# Side-chain preferences of a minibinder against a phage protein

The target is a phage protein from Burkholderiaceae, and its sequence here may represent a single domain. The binding site combines strand and loop residues with a short helical region.

Target sequence: METTITVKGQLLDGVAYDDLVHVEFEIRPASVEDQLLALEDVAADSTDEDVDKGVHEARIRLAMVVRQIVSLGTIPREKISYAWLRHWLSPDDFDVLYQKSEEARKKRRALPKAGATF

Starting 94-residue binder: DDFYDLLLQSLSSEEDFREAFRYFVERFRRGEISRKELVKRLLQLLVMYRRFRRRNGDNSEESAREFLREQFRASRLEREGFSFEDLERGMFPQ

Predicted starting complex, target first:
């Protein structure tokens, strides 16, 4: 049984899919696997070019956050990808998702010491 | 499909948004896009319009709602069987 810490939030602009704009989301803390998959998502989407280091790091942060999305409205999770959202997610909405991702991380760290390790 | 994405991402003035709205409605009327595709593209346009308004200091939803109302009326979409309330619900879910 997997117990997943999540945090709910709402996008400012939202993402249009089918016949409505989706704003409600749930996000979980990042894992090492999310990190590795995010690197692959960016690599698969990029053309081979000399990209500024700061731009590349920003793309990785976005890809990680997208992997952490548990739900966004009623959009099927398999449609929620870095390749799609890099074009349609506003910068303000990325900031919202990123802050909720950090909130989820802090919430996980704040769990009671019943399972505590250092 | 890529062209429509690029068009929507290039809009930078009130007139650009009005022209894009008319463009998608015309495509629908010519049978070049389906009813579902029109709804999707209009919602994307409205999201882009709200972002445009926010960049210009307007943080309310009212300007996007009024833009939709104005364009829905001007385009006579009701005659095509569209409902303003359905489009509004899609953009501003409760």
């Amino acid at each position: 049984m997997e117990t997943t810490i999540t945090v709910k939030g709402q996008l400012l602009d939202g993402v249009a899919y089918d016949d409505l704009v989706h704003v409600e989301f749930e996000i979980r803390p990042a894992s090492v696997e999310d990190q590795l998959l995010a690197l692959e998502d960016v690599a698969a989407d990029s053309t081979d070019e000399d990209v500024d280091k700061g731009v590349h790091e920003a793309r990785i942060r976005l890809a990680m956050v997208v992997r952490q999305i548990v739900s966004l409205g009623t959009i099927p999770r398999e449609k929620i990808s870095y390749a799609w959202l890099r074009h349609w997610l506003s910068p303000d909405d990325f900031d919202v998702l990123y802050q909720k991702s950090e909130e989820a991380r802090k919430k996980r760290r704040a769990l009671p010491k019943a399972g505590a390790t250092f | 499909d890529d062209f429509y994405d690029l068009l929507l991402q290039s809009l930078s003035s009130e007139e650009d948004f009005r022209e894009a709205f008319r463009y998608f409605v015309e495509r629908f009327r010519r049978g070049e896009i389906s009813r579902k595709e029109l709804v999707k593209r209009l919602l994307q346009l409205l999201v882009m319009y709200r972002r445009f308004r926010r960049r210009n200091g307007d943080n309310s939803e009212e300007s996007a709602r009024e833009f939709l109302r104005e364009q829905f009326r001007a385009s006579r979409l009701e005659r095509e069987g569209f409902s303003f309330e359905d489009l509004e619900r899609g953009m501003f879910p409760q």

The binder's helix 3 lies along the target segment from Leu12 to Val21, helix 1 meets the target's His87 and Trp88, and helix 5 forms a backbone hydrogen bond with the target's Val21. All structures and effects on binding described here are computed, not measured. Every substitution is in the binder, and each mutant is built from and compared with the reference, the best design so far.

## Helix 3 and its surroundings

The first mutant combines Asp5Glu, Val47Thr and Arg50Gln, and is predicted to be strongly deleterious. In the reference, these positions touch the target's Trp88, Val21 and Asp13, respectively. The mutant yields no reliable complex, so its contacts are unknown, and no single substitution can be blamed.

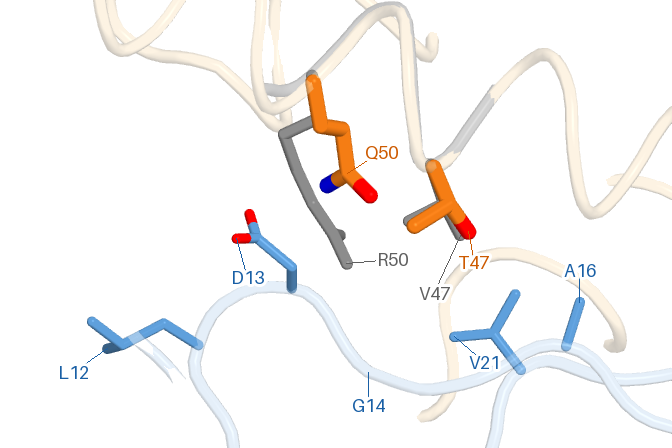
Arg50Gln and Val47Thr overlaid on the reference near Asp13 and Val21, with old side chains gray, new ones orange and target residues blue. Throughout, dashed lines are the polar contacts of just the one model drawn; some don't hold up in repeat predictions, and the text doesn't count them.

With Lys40Leu, Leu43Tyr and Arg51Gly, computed binding goes down sharply. Lys40 only grazes the target's Asp18, but Leu43 rests against its Asp19, Leu20 and Val21, and Arg51 against its Asp13 and Ser90. Tyrosine might crowd the site and glycine might weaken the helix, though the mutant's placement is too uncertain to tell.

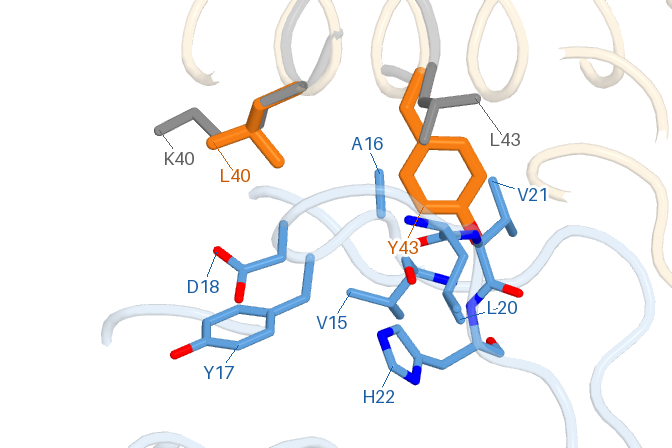
Leu43Tyr and Lys40Leu overlaid on the reference near target residues Val15 to Asp18 and Leu20 to His22.

Val47Asn alone is predicted to be highly deleterious. The valine lies against the target's Val21, and no dependable arrangement emerges with asparagine. A polar amide is probably a poor partner for this hydrophobic surface.

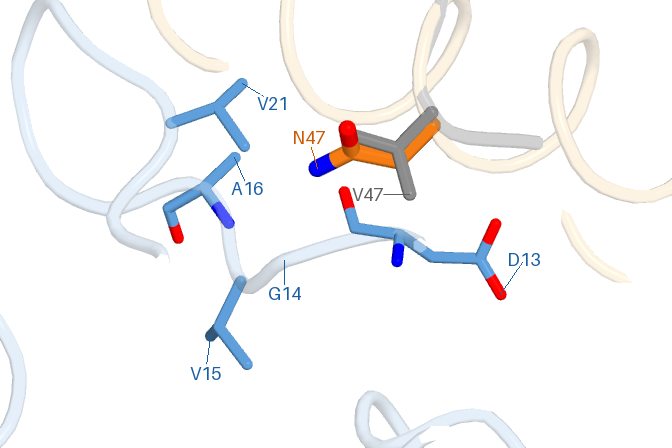
Val47Asn overlaid on the reference near target Asp13 to Ala16 and Val21.

Computed binding goes down steeply for Gln9Lys, Leu43Tyr and Arg54Pro together, leaving no trustworthy complex. Gln9 normally hydrogen-bonds to the backbone of the target's His87, and Arg54 forms a salt bridge with its Asp13. Proline cannot make that bridge and tends to disrupt helices, but either accompanying substitution may also contribute.

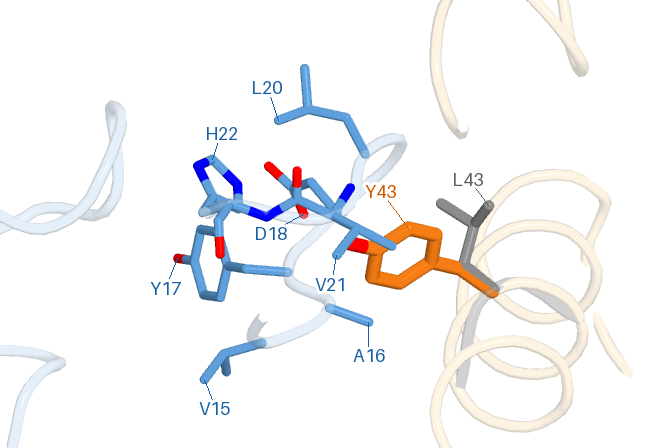
Leu43Tyr overlaid on the reference near target Ala16, Tyr17, Leu20 and Val21.

Leu43Gln by itself is predicted to be strongly deleterious. The mutant cannot be positioned with confidence, which suggests that the target's Leu20 and Val21 need a nonpolar partner here. Glutamine is comparable to leucine in size, but costly to remove from water.

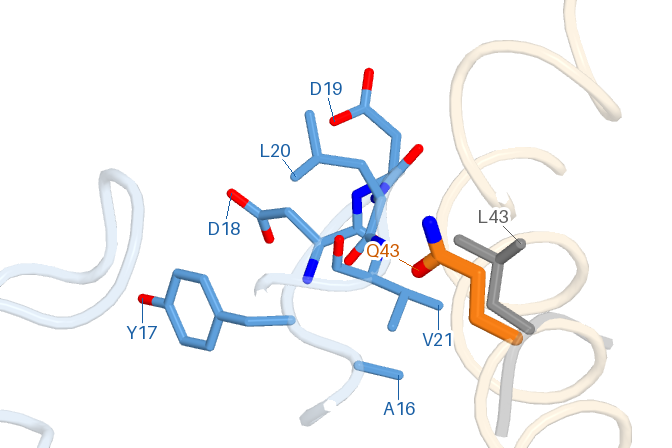
Leu43Gln overlaid on the reference beside target Ala16 to Val21.

When Gln9Val, Val47Trp and Arg51Tyr are combined, computed binding goes far down and the binding mode becomes uncertain. Valine lacks the amide that reaches the target's His87, while the aromatic rings may be too bulky beside its Val21 and Ser90. These effects cannot be separated.

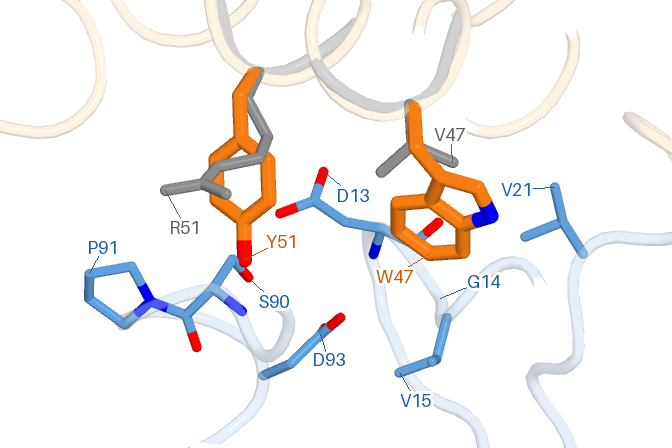
Arg51Tyr and Val47Trp overlaid on the reference near target Asp13, Val21 and Ser90.

Arg50Val is predicted to be markedly deleterious, with no credible complex. Arg50 lies against the target's Asp13 and hydrogen-bonds to its backbone. A short, uncharged side chain presumably lacks the reach and polarity to replace it.

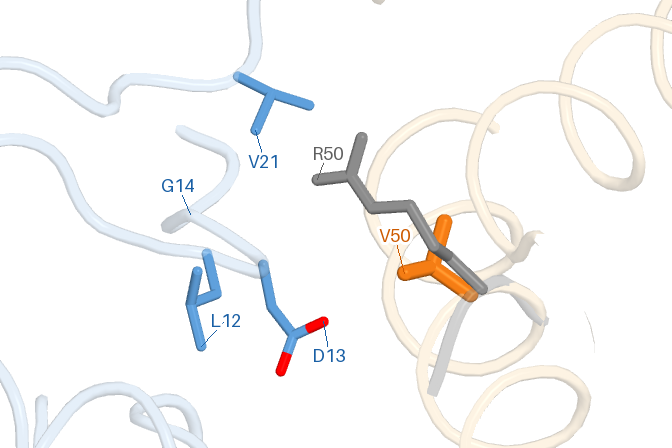
Arg50Val overlaid on the reference near target Leu12, Asp13, Gly14 and Val21.

Computed binding also goes down sharply with Arg50Glu. Its contacts are unresolved, but it would bring a negative charge toward the target's Asp13. The substitutions at position 50 together suggest a preference for a long, positively charged hydrogen-bond donor.

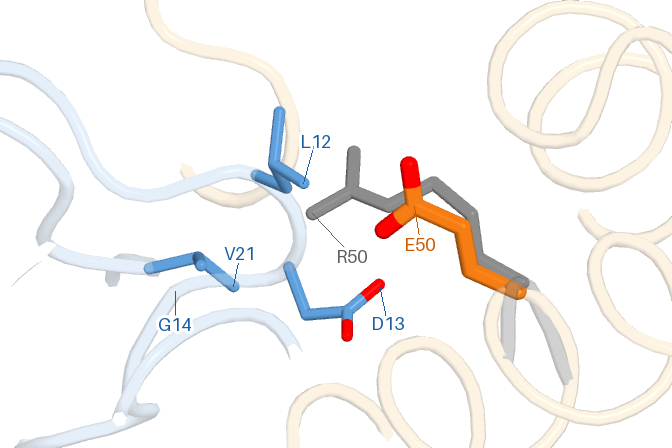
Arg50Glu overlaid on the reference near target Leu12, Asp13, Gly14 and Val21.

## Helix 1 at the target's Trp88

Leu8Phe is predicted to be highly deleterious. Leu8 sits against the target's Trp88, whereas the mutant finds no well-defined placement. Both side chains are hydrophobic, so the larger, rigid ring may simply fit poorly.

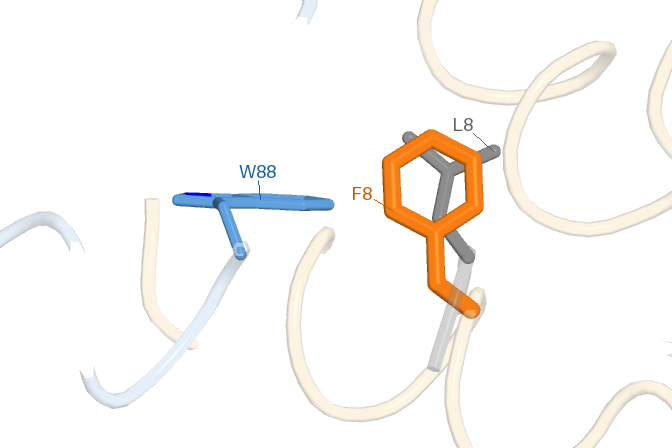
Leu8Phe overlaid on the reference beside target Trp88.

## Position 40 and the target's Ala16 to Asp18

With Lys40His, computed binding goes up greatly, and this mutant becomes the reference. Where lysine only brushes the target's Asp18, histidine settles against its Ala16 and Tyr17. The compact ring plausibly offers a better packing surface than a flexible chain. The gain comes although the binder's Arg50 loses its contacts with the target's Asp13, so those particular contacts are not indispensable.

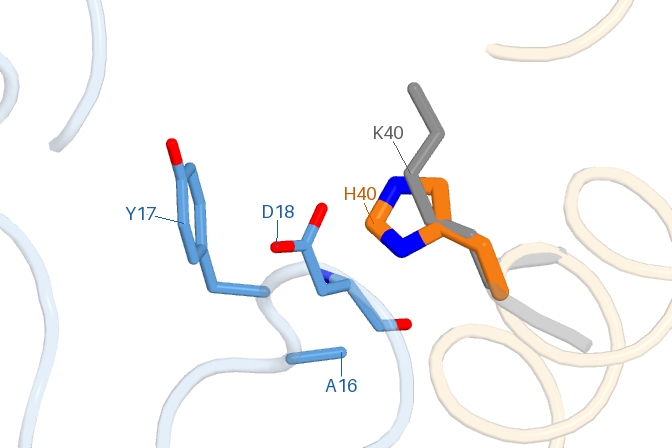
Lys40His beside target Ala16, Tyr17 and Asp18.

The combination of His40Glu, Arg89Trp and Gly90Gln is predicted to be strongly deleterious, and gives no reliable structure of the pair. Glutamate replaces the ring with a negative charge near the target's Asp18 and Asp19. In helix 5, Arg89 has little contact with the target's Leu20, but Gly90 bonds to its Val21 backbone, where added bulk could also interfere.

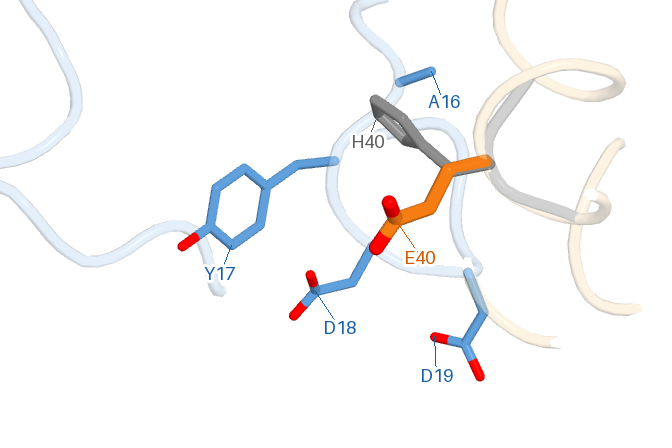
His40Glu overlaid on the reference near target Ala16 to Asp19.

## The periphery of the interface

Asp1Ser, Leu45Ala and Arg76Gly are jointly predicted to be beneficial and are carried into the reference. None of these positions touches the target consistently, before or after. Elsewhere, the binder's Gln44 gains contact with the target's Ala16, and Arg50 exchanges a hydrogen bond to the target's Leu12 backbone for its earlier contacts with Asp13. The binder's Gln9 loses its hydrogen bond to the target's His87. The effect appears indirect and cannot be assigned to one substitution.

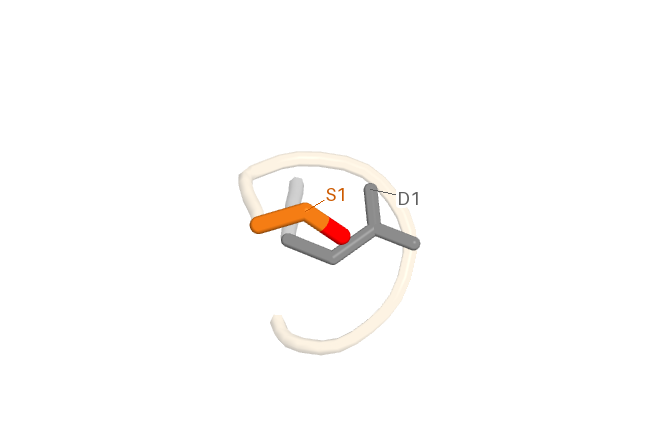
Asp1Ser, with no target residue close enough to be drawn.

Computed binding goes down with Glu19Ala. Neither side chain at this helix 2 position has a lasting contact with the target, so the contacts do not explain the decline.

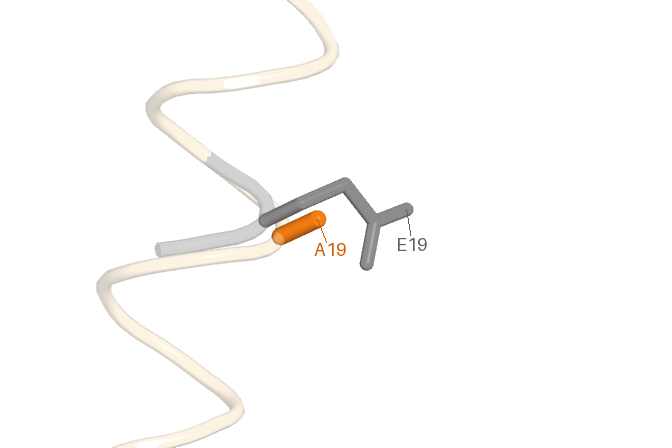
Glu19Ala, with no target residue near enough to show.

Ser12Asp, Glu19Ala and Glu78Ala together are predicted to be very deleterious. None of these positions engages the target steadily in either design, and the binder's Arg50 actually regains a hydrogen bond to the target's Leu12 backbone. The cause of the loss is unclear.

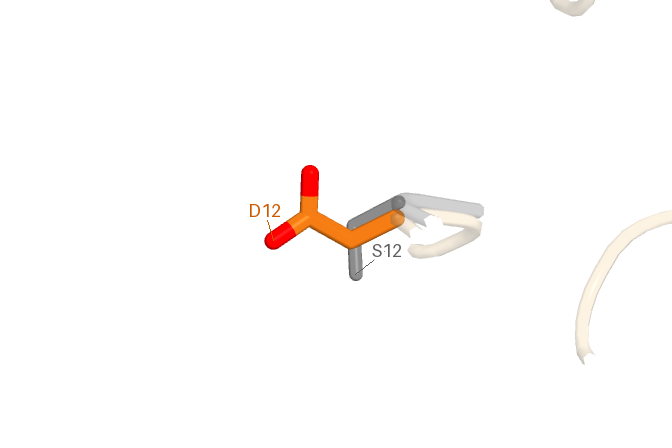
Ser12Asp, with no target residue within drawing distance.

## Contacts along helices 3 and 5

For His40Tyr, Gln44Tyr and Arg54His, computed binding goes down heavily, with no convincing complex. In this reference, His40 lies against the target's Ala16 and Tyr17 and hydrogen-bonds to its Asp18 backbone. Gln44 touches the target's Ala16 and Trp88, while Arg54 engages its Leu12 and Asp13. The tyrosines may be too large, and the shorter, mostly neutral histidine is unlikely to preserve the salt bridge.

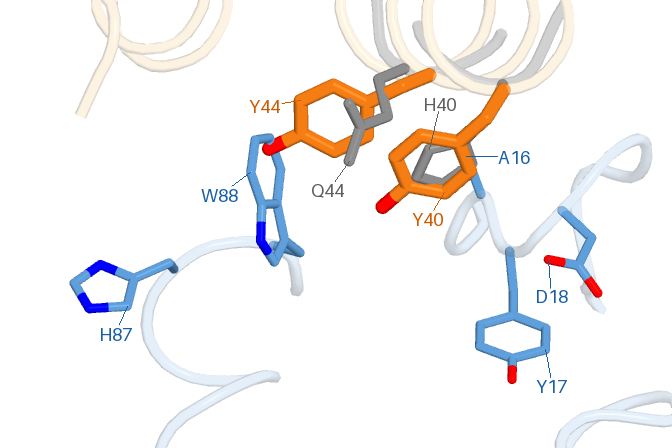
His40Tyr and Gln44Tyr overlaid on the reference near target Ala16 to Asp18, His87 and Trp88.

Ser1Asp, Gln9Ala and Gly90Ala are predicted to be strongly deleterious as a set. Position 1 still makes no steady contact, while Ala9 gives up glutamine's packing against the target's His87 and Trp88. Ala90 keeps the backbone bond to the target's Val21 and adds contact with its Leu20. However, the binder's Gln44 parts from the target's Ala16, and Arg50 from its Asp13. These losses may outweigh the new contact.

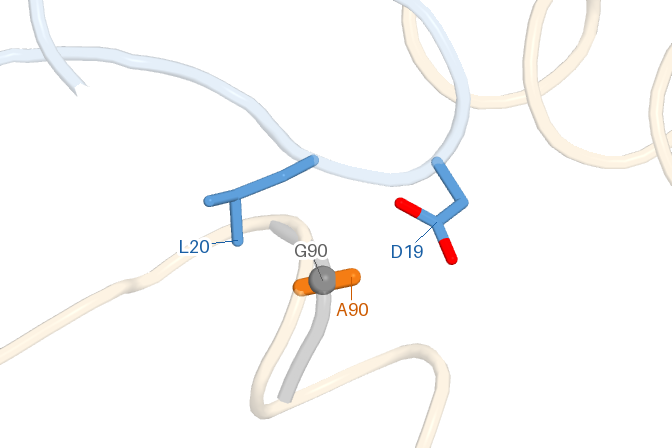
Gly90Ala beside target Asp19 and Leu20.

With Val47Met, computed binding goes down sharply. Valine rests on the target's Asp13 and Val21, whereas methionine reaches its Val15 and Trp88 instead. The binder's Gln9 and Arg51 gain hydrogen bonds to the target backbone at His87 and Trp88, respectively, but Gln44 loses the target's Ala16 and Arg50 its Asp13. Considered with Val47Asn, this suggests that position 47 must be compact as well as nonpolar.

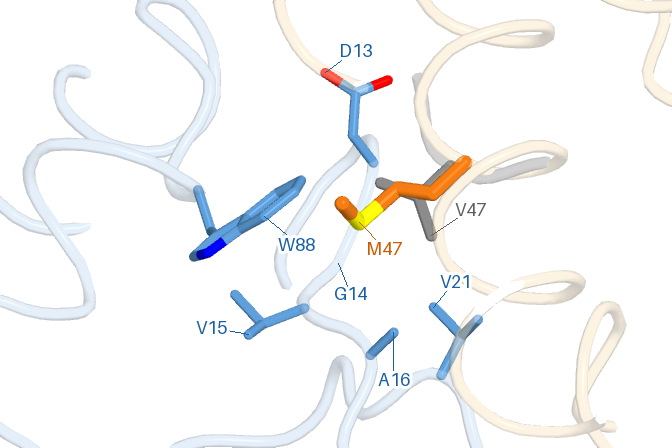
Val47Met near target Asp13 to Ala16, Val21 and Trp88.

## What the target favors

The best design carries Asp1Ser, Lys40His, Leu45Ala and Arg76Gly. Its interface is confidently modelled, and its predicted binding is far better than that of the starting design.

Final binder: SDFYDLLLQSLSSEEDFREAFRYFVERFRRGEISRKELVHRLLQALVMYRRFRRRNGDNSEESAREFLREQFRASGLEREGFSFEDLERGMFPQ

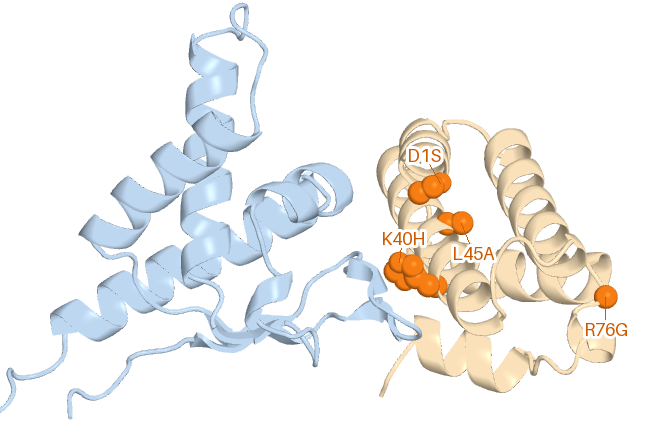
The final complex, with the target pale blue, the binder pale orange and the side chains that differ from the start as orange spheres.

The predictions favor an aliphatic center on helix 3, with Leu43 against the target's Leu20 and Val21 and a compact Val47 beside its Val21. On one side, histidine at position 40 suits the target's Ala16 to Asp18. On the other, Arg50 and Arg54 supply long, positive side chains near the target's Asp13. Leu8 is preferred against the target's Trp88, which the binder's Asp5, Gln9 and Gln44 also touch, while Gly90 provides a backbone bond to the target's Val21. Support for the side chains at positions 5, 9, 44, 51, 54 and 90 is weaker, because they change only in combinations.

The predictions disfavor polar amides at positions 43 and 47, longer side chains at 47, phenylalanine at 8, and valine or glutamate at 50. They also favor keeping the binder's Glu19, showing that a position without steady target contact is not necessarily free to change.